# Mutating a nanobody against a DUF1905 domain-containing protein

The target was a DUF1905 domain-containing protein from Sulfolobaceae.

Target sequence: MGLIEDLQRRIIIPEVKITKYSNGTFWIFIPERFKELIPKVAIAKLYIVNDKEEYLEVGEVHIVKANNKNKAVRLPKRLAYKWEELYSKKIQLILVLEKSF

Starting nanobody, numbered sequentially along the chain: QVQLQESGGGLVQAGGSLRLSCAASGTGTFVNSMGWYRQAPGKEREFVATINSFGRTKYADSVKGRFTISRDNAKNTVYLQMNSLKPEDTAVYYCAVKALLLGRRASVKDYWGQGTQVTVSS

In silico complex, binder last:
């Protein structure tokens, strides 16, 4: 039966790093060259891929405006031990948009 | 579902070169790693080379310095440049892809091509 293929909007960001702040929060700033692909405010399912062929299903995240040029994602505190491991390493992001405004 | 299209095999004299290609297509996936395995008659399938989505490569000792793996992420295509071919490189070469299936519950799945024959005559 000819089911219409469900094409979820996926944004792959091939190289970023996690930013750690002194207050213990972790953020990813989305490179400016990808901002046209992302609505001003969005909710997405986030997957992180490392260079050891491992992936982490982070779950729902909110993509927010960090400043005039950049969008960012605050990483969940419940996984802080993972962010400490991944901090300052190159990672890849997969964002699957669930809601856009 | 990932489909793999292999090409580039054939017959070549020892010392010659061949370039294998494998294109991965499909929806709802992220192609994590791509690579090549080979199987000679009467032998077990053996690892040849892999390249991950970051471009990091691994090679079997038997092909280091002679084979080069590369990928074009925009086309989800992996290439194997085989130089200085030897009769012992004769085998069916299989493209292998590890893909993350995106969805409500993500999973990893391995996909294999149908294989392409490489024959190196002495």
């Amino acid at each position: 039966m000819g089911l219409i293929e469900d094409l979820q909007r996926r944004i792959i960001i091939p190289e970023v790093k996690i930013t750690k702040y002194s207050n213990g929060t972790f953020w990813i700033f989305i490179p400016e060259r990808f901002k046209e692909l992302i609505p001003k405010v969005a909710i997405a399912k986030l997957y992180i891929v490392n260079d050891k062929e491992e992936y982490l299903e982070v779950g729902e995240v909110h993509i927010v405006k960090a400043n005039n040029k950049n969008k960012a994602v605050r990483l969940p505190k419940r996984l802080a031990y993972k962010w400490e491991e991944l901090y300052s390493k190159k990672i890849q992001l997969i964002l699957v948009l669930e809601k856009s405004f | 579902q990932v489909q793999l299209q292999e090409s580039g095999g054939g017959l070549v004299q020892a010392g010659g070169s061949l370039r294998l290609s494998c294109a991965a297509s499909g929806t709802g996936t992220f192609v994590n790693s791509m690579g090549w395995y080979r199987q000679a008659p009467g032998k077990e399938r053996e690892f040849v080379a892999t390249i991950n989505s970051f471009g990091r490569t691994k090679y079997a000792d038997s092909v280091k310095g002679r084979f080069t793996i590369s990928r074009d992420n925009a086309k989800n295509t992996v290439y194997l440049q085989m130089n200085s071919l030897k009769p012992e490189d004769t085998a069916v070469y299989y493209c292998a892809v590890k893909a993350l299936l995106l969805g409500r519950r993500a999973s990893v799945k391995d996909y294999w091509g149908q294989g392409t024959q490489v024959t190196v005559s002495s």

All structures and binding effects described here came from computation rather than experiment.

1. The first variant combined G28A in CDR1 with K98I in CDR3 and was a poorer predicted binder than the starting design, which remained the baseline. G28 had only grazed the target's R10, and K98 its E53. The variant could not be placed on the target with confidence, and neither mutation could be blamed individually.

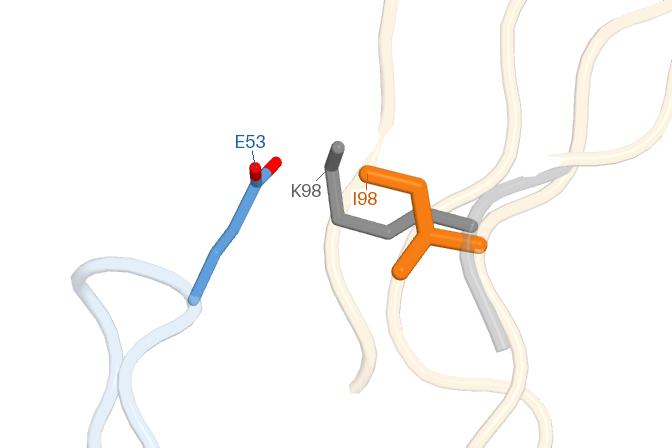
K98I is shown near target E53 with the variant overlaid on the earlier pose, the old side chain in gray, the new one in orange and the target residue in blue. The close-ups each come from a single predicted structure, whose polar contacts are dashed; the text goes by what most predictions agree on, which may be fewer bonds.

2. N52R, in CDR2, made the nanobody less likely to bind, by the model. N52 had hydrogen-bonded to the backbone of target D51 and rested against E53. Arginine might seem suited to these acidic neighbors, but no reliable binding pose emerged, suggesting that the short amide's fit mattered more than complementary charge.

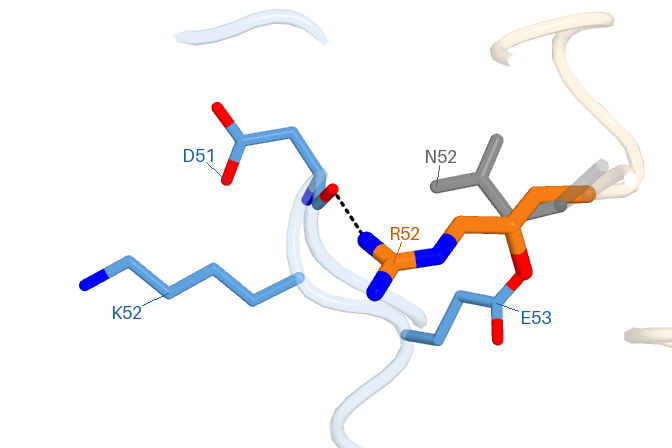
N52R is shown with target D51, K52 and E53.

3. The CDR3 mutation G103I gave a poorer predicted binder. The glycine backbone had formed hydrogen bonds with target K45 and Y47, whereas the variant's placement was uncertain. Glycine allows turns that a branched residue resists, so isoleucine may have distorted this part of the loop.

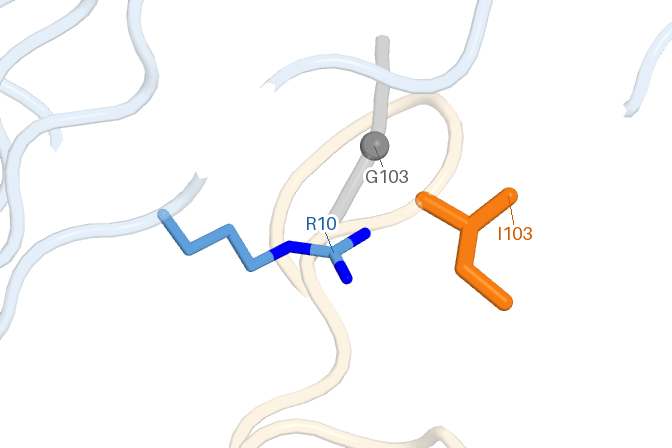
G103I is shown beside target R10.

4. With F54Q in CDR2, modelled binding became less likely. The phenylalanine ring had nestled among target V49, N50, D51, K90, I91 and Q92. Flexible, polar glutamine probably could not replace that broad packing surface, and the model found no convincing arrangement for the complex.

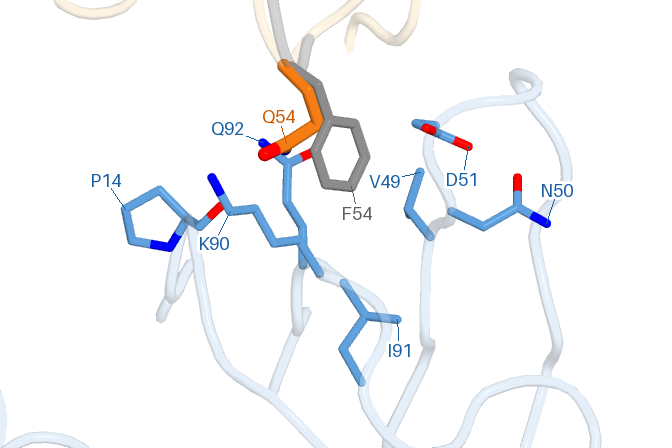
F54Q is overlaid on the earlier pose among target P14, V49, N50, D51, K90, I91 and Q92.

5. T29I, in CDR1, produced a better predicted binder and became the baseline. Threonine had only brushed target R10, while I29 formed a hydrogen bond to it through the backbone. An isoleucine side chain cannot hydrogen-bond, so it may have helped indirectly, by shifting how the loop sat.

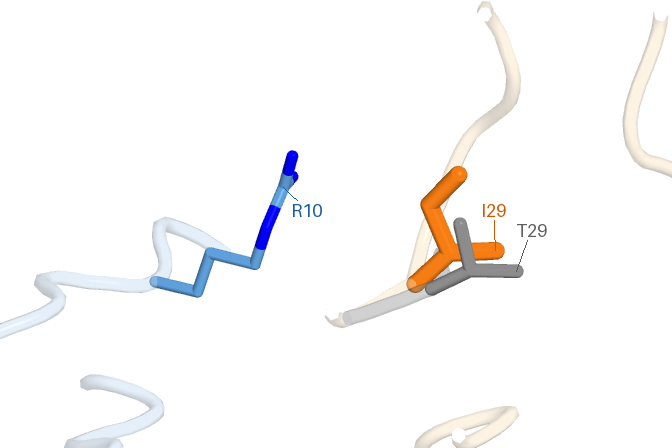
T29I is shown with target R10.

6. The variant adding R105P in CDR3 was a far poorer predicted binder. R105 had made no lasting contact with the target, yet the proline variant had no dependable pose. Direct contacts did not explain this, although proline's restricted backbone may not have suited the loop in this baseline.

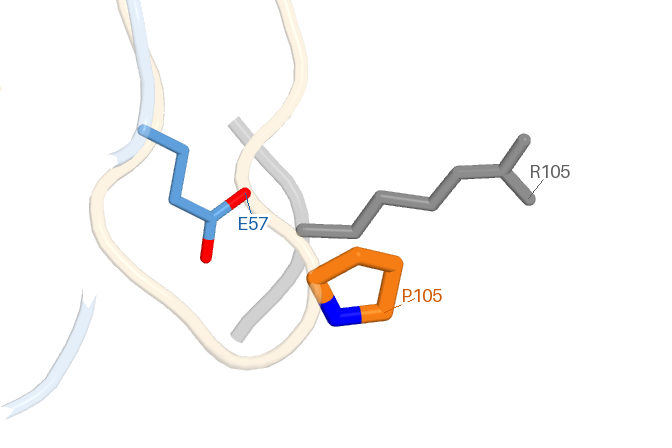
R105P is shown near target E57.

7. D110P, further along CDR3, left the nanobody much less likely to bind, by the model. D110 had no consistent partner on the target, and the variant could not be positioned reliably. Any explanation was therefore likely to be indirect, such as altered loop shape.

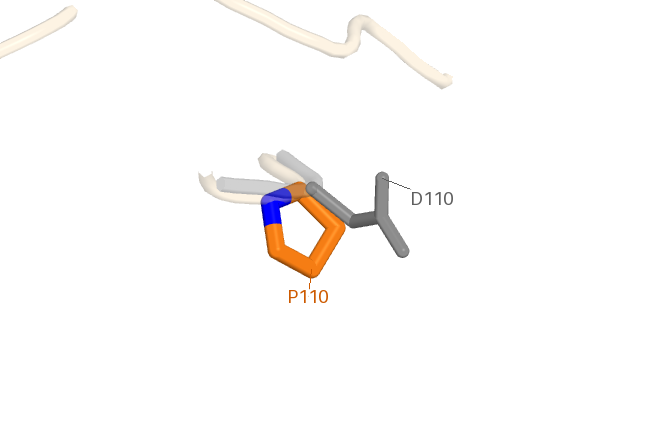
D110P is shown with no target residue close enough to draw.

8. Introducing N32W in CDR1 yielded a better predicted binder. N32 had hydrogen-bonded to the backbone of target E53 in the starting design, but in this baseline it only skimmed V49 and E53. Tryptophan lay against target E53, E54 and Y55, its large ring plausibly filling underused space. The baseline now carried T29I and N32W.

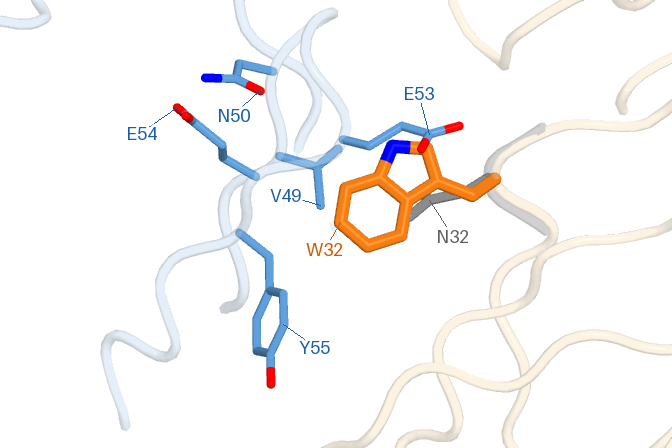
N32W is shown with target V49, N50, E53, E54 and Y55.

9. F54K, in CDR2, made binding far less likely in the model. In this baseline the ring had pressed against target N50, D51, I91 and Q92, and with lysine no trustworthy pose was found. A possible charge pairing with D51 apparently could not substitute for aromatic packing.

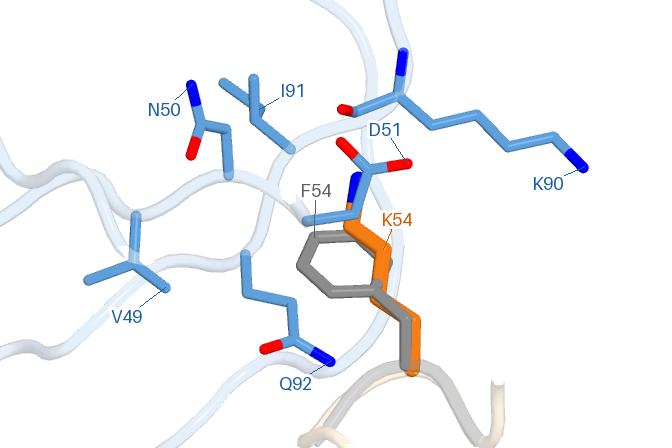
F54K is overlaid on the earlier pose among target V49, N50, D51, K90, I91 and Q92.

10. The CDR2 variant N52H was a much poorer predicted binder. Histidine leaned on target E53 but lacked asparagine's hydrogen bond to the D51 backbone. Together with N52R, this suggested that the position needed a compact polar group with the geometry to make that bond.

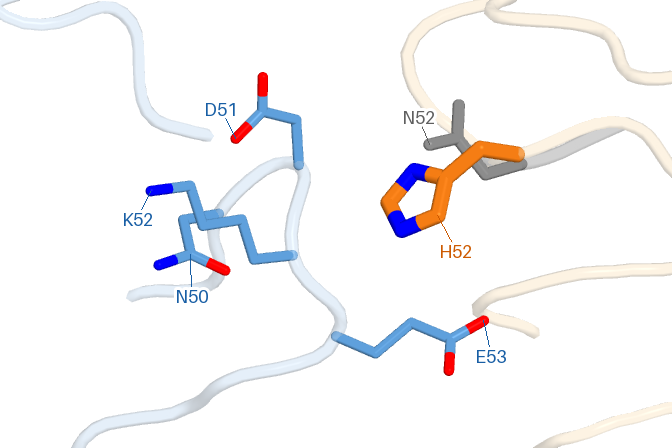
N52H is shown with target N50, D51, K52 and E53.

11. Combining R105P and D110P in CDR3 gave a nanobody far less likely to bind, by the model. R105 had made only glancing contact with target E57, and D110 had no steady partner. As with each proline alone, the placement became uncertain, and these sparse contacts did not account for the loss.

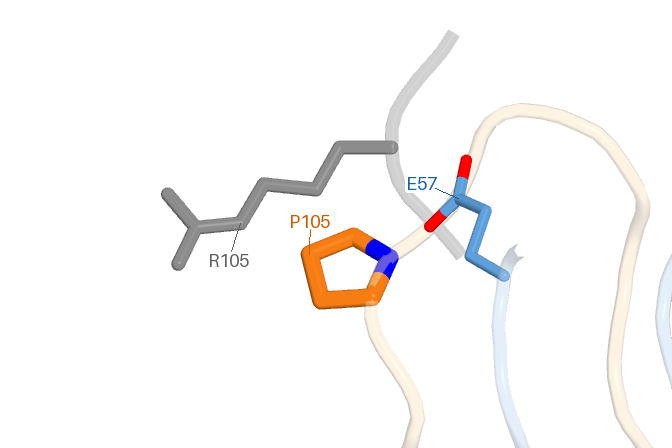
R105P is shown near target E57, with the variant overlaid on the earlier pose.

12. W32L in CDR1 and A106P in CDR3 together made a better predicted binder. L32 packed against target V49, in place of tryptophan's contacts with E53, E54 and Y55. P106 kept alanine's packing against target Y47 and Y55 and its backbone hydrogen bond to Y55, and also reached E57. Around target E53, the nanobody's S33 traded a hydrogen bond for packing, N52 gained contact and K98 lost it. Proline may have steadied a useful loop shape, and leucine may have suited the hydrophobic V49, but neither was tested alone. Both joined T29I in the baseline.

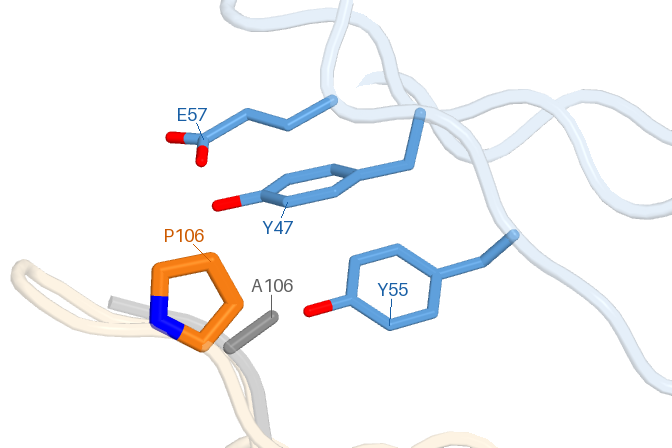
A106P is shown with target Y47, Y55 and E57.

13. F54V, in CDR2, resulted in a far poorer predicted binder. Valine still touched target D51 and Q92 but no longer reached V49, N50, K90 or I91. The nanobody also lost the backbone hydrogen bond from S53 to target Q92, along with P106's bond and packing to target Y55. Shrinking this side chain seemed to loosen CDR3 as well as CDR2.

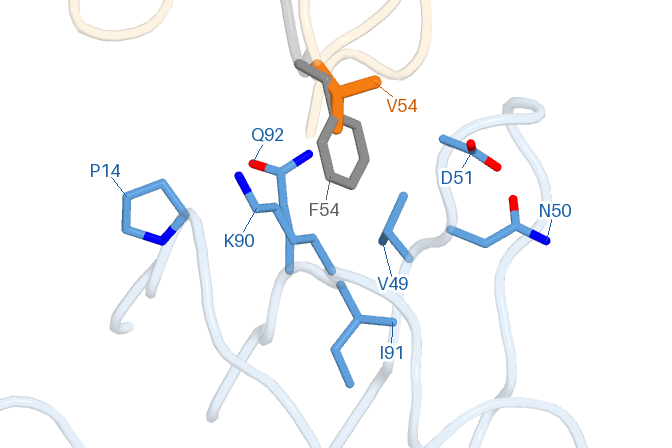
F54V is shown among target P14, V49, N50, D51, K90, I91 and Q92.

14. On the updated baseline, the CDR3 pair R105P and D110P left predicted binding about the same and was not kept. Neither position engaged the target steadily before or after. The nanobody's K98 gained a salt bridge to target E53, but S33 lost its packing there, and R104 came near the target's similarly charged K45. The contrast with variant 11 suggested that W32L, A106P or both had made these prolines tolerable.

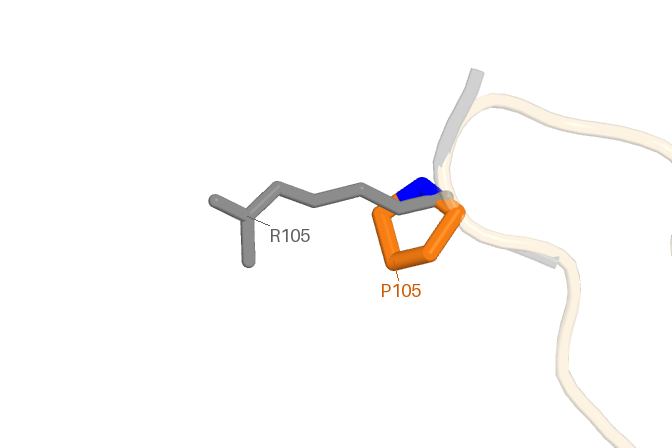
R105P is shown with no target residue near enough to include.

15. With L102M in CDR3, the nanobody was about as likely to bind as before, by the model. Methionine preserved leucine's packing against target Y47 and I94 and extended to R10. Either hydrophobic side chain appeared to serve, and the added contact brought no clear benefit, so leucine stayed.

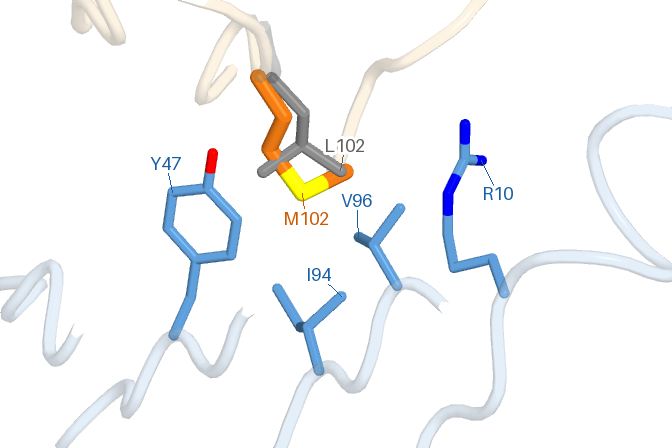
L102M is shown with target R10, Y47, I94 and V96.

16. R105P alone, made on this baseline, gave neither a better nor a poorer predicted binder and was not carried forward. Neither arginine nor proline held a steady contact with the target. Its cost in variant 6 therefore seemed to depend on the surrounding sequence, perhaps on the neighboring CDR3 residue at 106.

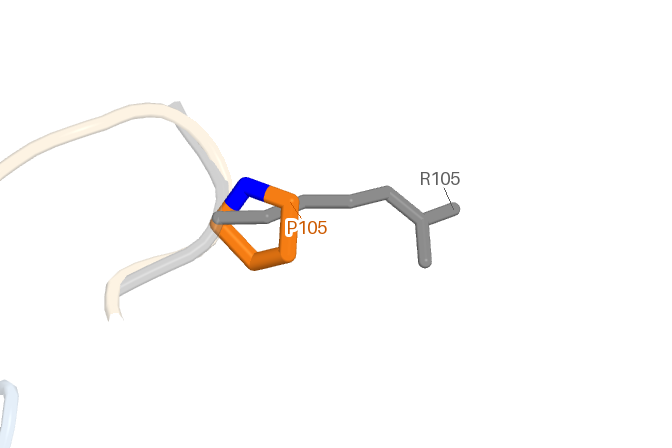
R105P is shown without target residues, as none lay close enough.

17. The CDR2 mutation F54L made a poorer predicted binder, and the baseline kept phenylalanine. Like valine, leucine retained contact with target D51 and Q92 while giving up V49, N50, K90 and I91. Hydrophobicity alone was apparently insufficient without the ring's breadth and reach.

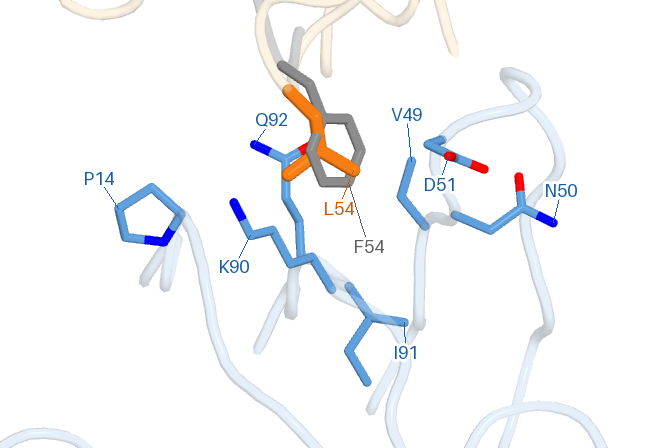
F54L is shown among target P14, V49, N50, D51, K90, I91 and Q92.

The best design carried T29I, N32L (by way of tryptophan) and A106P. It was a far better predicted binder than the starting nanobody, and its interface was modelled with moderate confidence.

Final sequence: QVQLQESGGGLVQAGGSLRLSCAASGTGIFVLSMGWYRQAPGKEREFVATINSFGRTKYADSVKGRFTISRDNAKNTVYLQMNSLKPEDTAVYYCAVKALLLGRRPSVKDYWGQGTQVTVSS

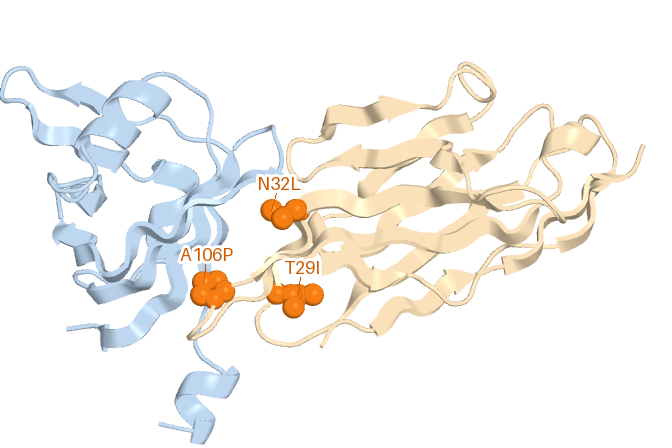
The final complex is shown with the target in pale blue, the nanobody in pale orange and the side chains that differ from the start as orange spheres.

Against this target, the predictions favored keeping an aromatic ring at nanobody position 54, spanning target V49 to D51 and K90 to Q92. Beside it they favored the small polar N52, bonded to the backbone of target D51, while the unmutated S53 bonded to target Q92.

In CDR1 they favored hydrophobic side chains, with F30 lying against target I12, V49 and I94, and L32 against V49. Isoleucine at 29 also helped, although its bond to target R10 was not among the final design's main contacts. In CDR3, the nonpolar L100, P106 and V108 covered target Y55, and leucine or methionine at 102 covered target Y47 and I94. Glycine was preferred to isoleucine at 103, where the backbone bonded to target K45. The evidence supported L32 and P106 only as a pair.

The predictions argued against smaller aliphatic, polar or charged replacements for F54, and against bulkier residues at 52 or 103. Prolines at 105 and 110 were also best avoided, since they were very costly on earlier baselines and at best neutral on the last.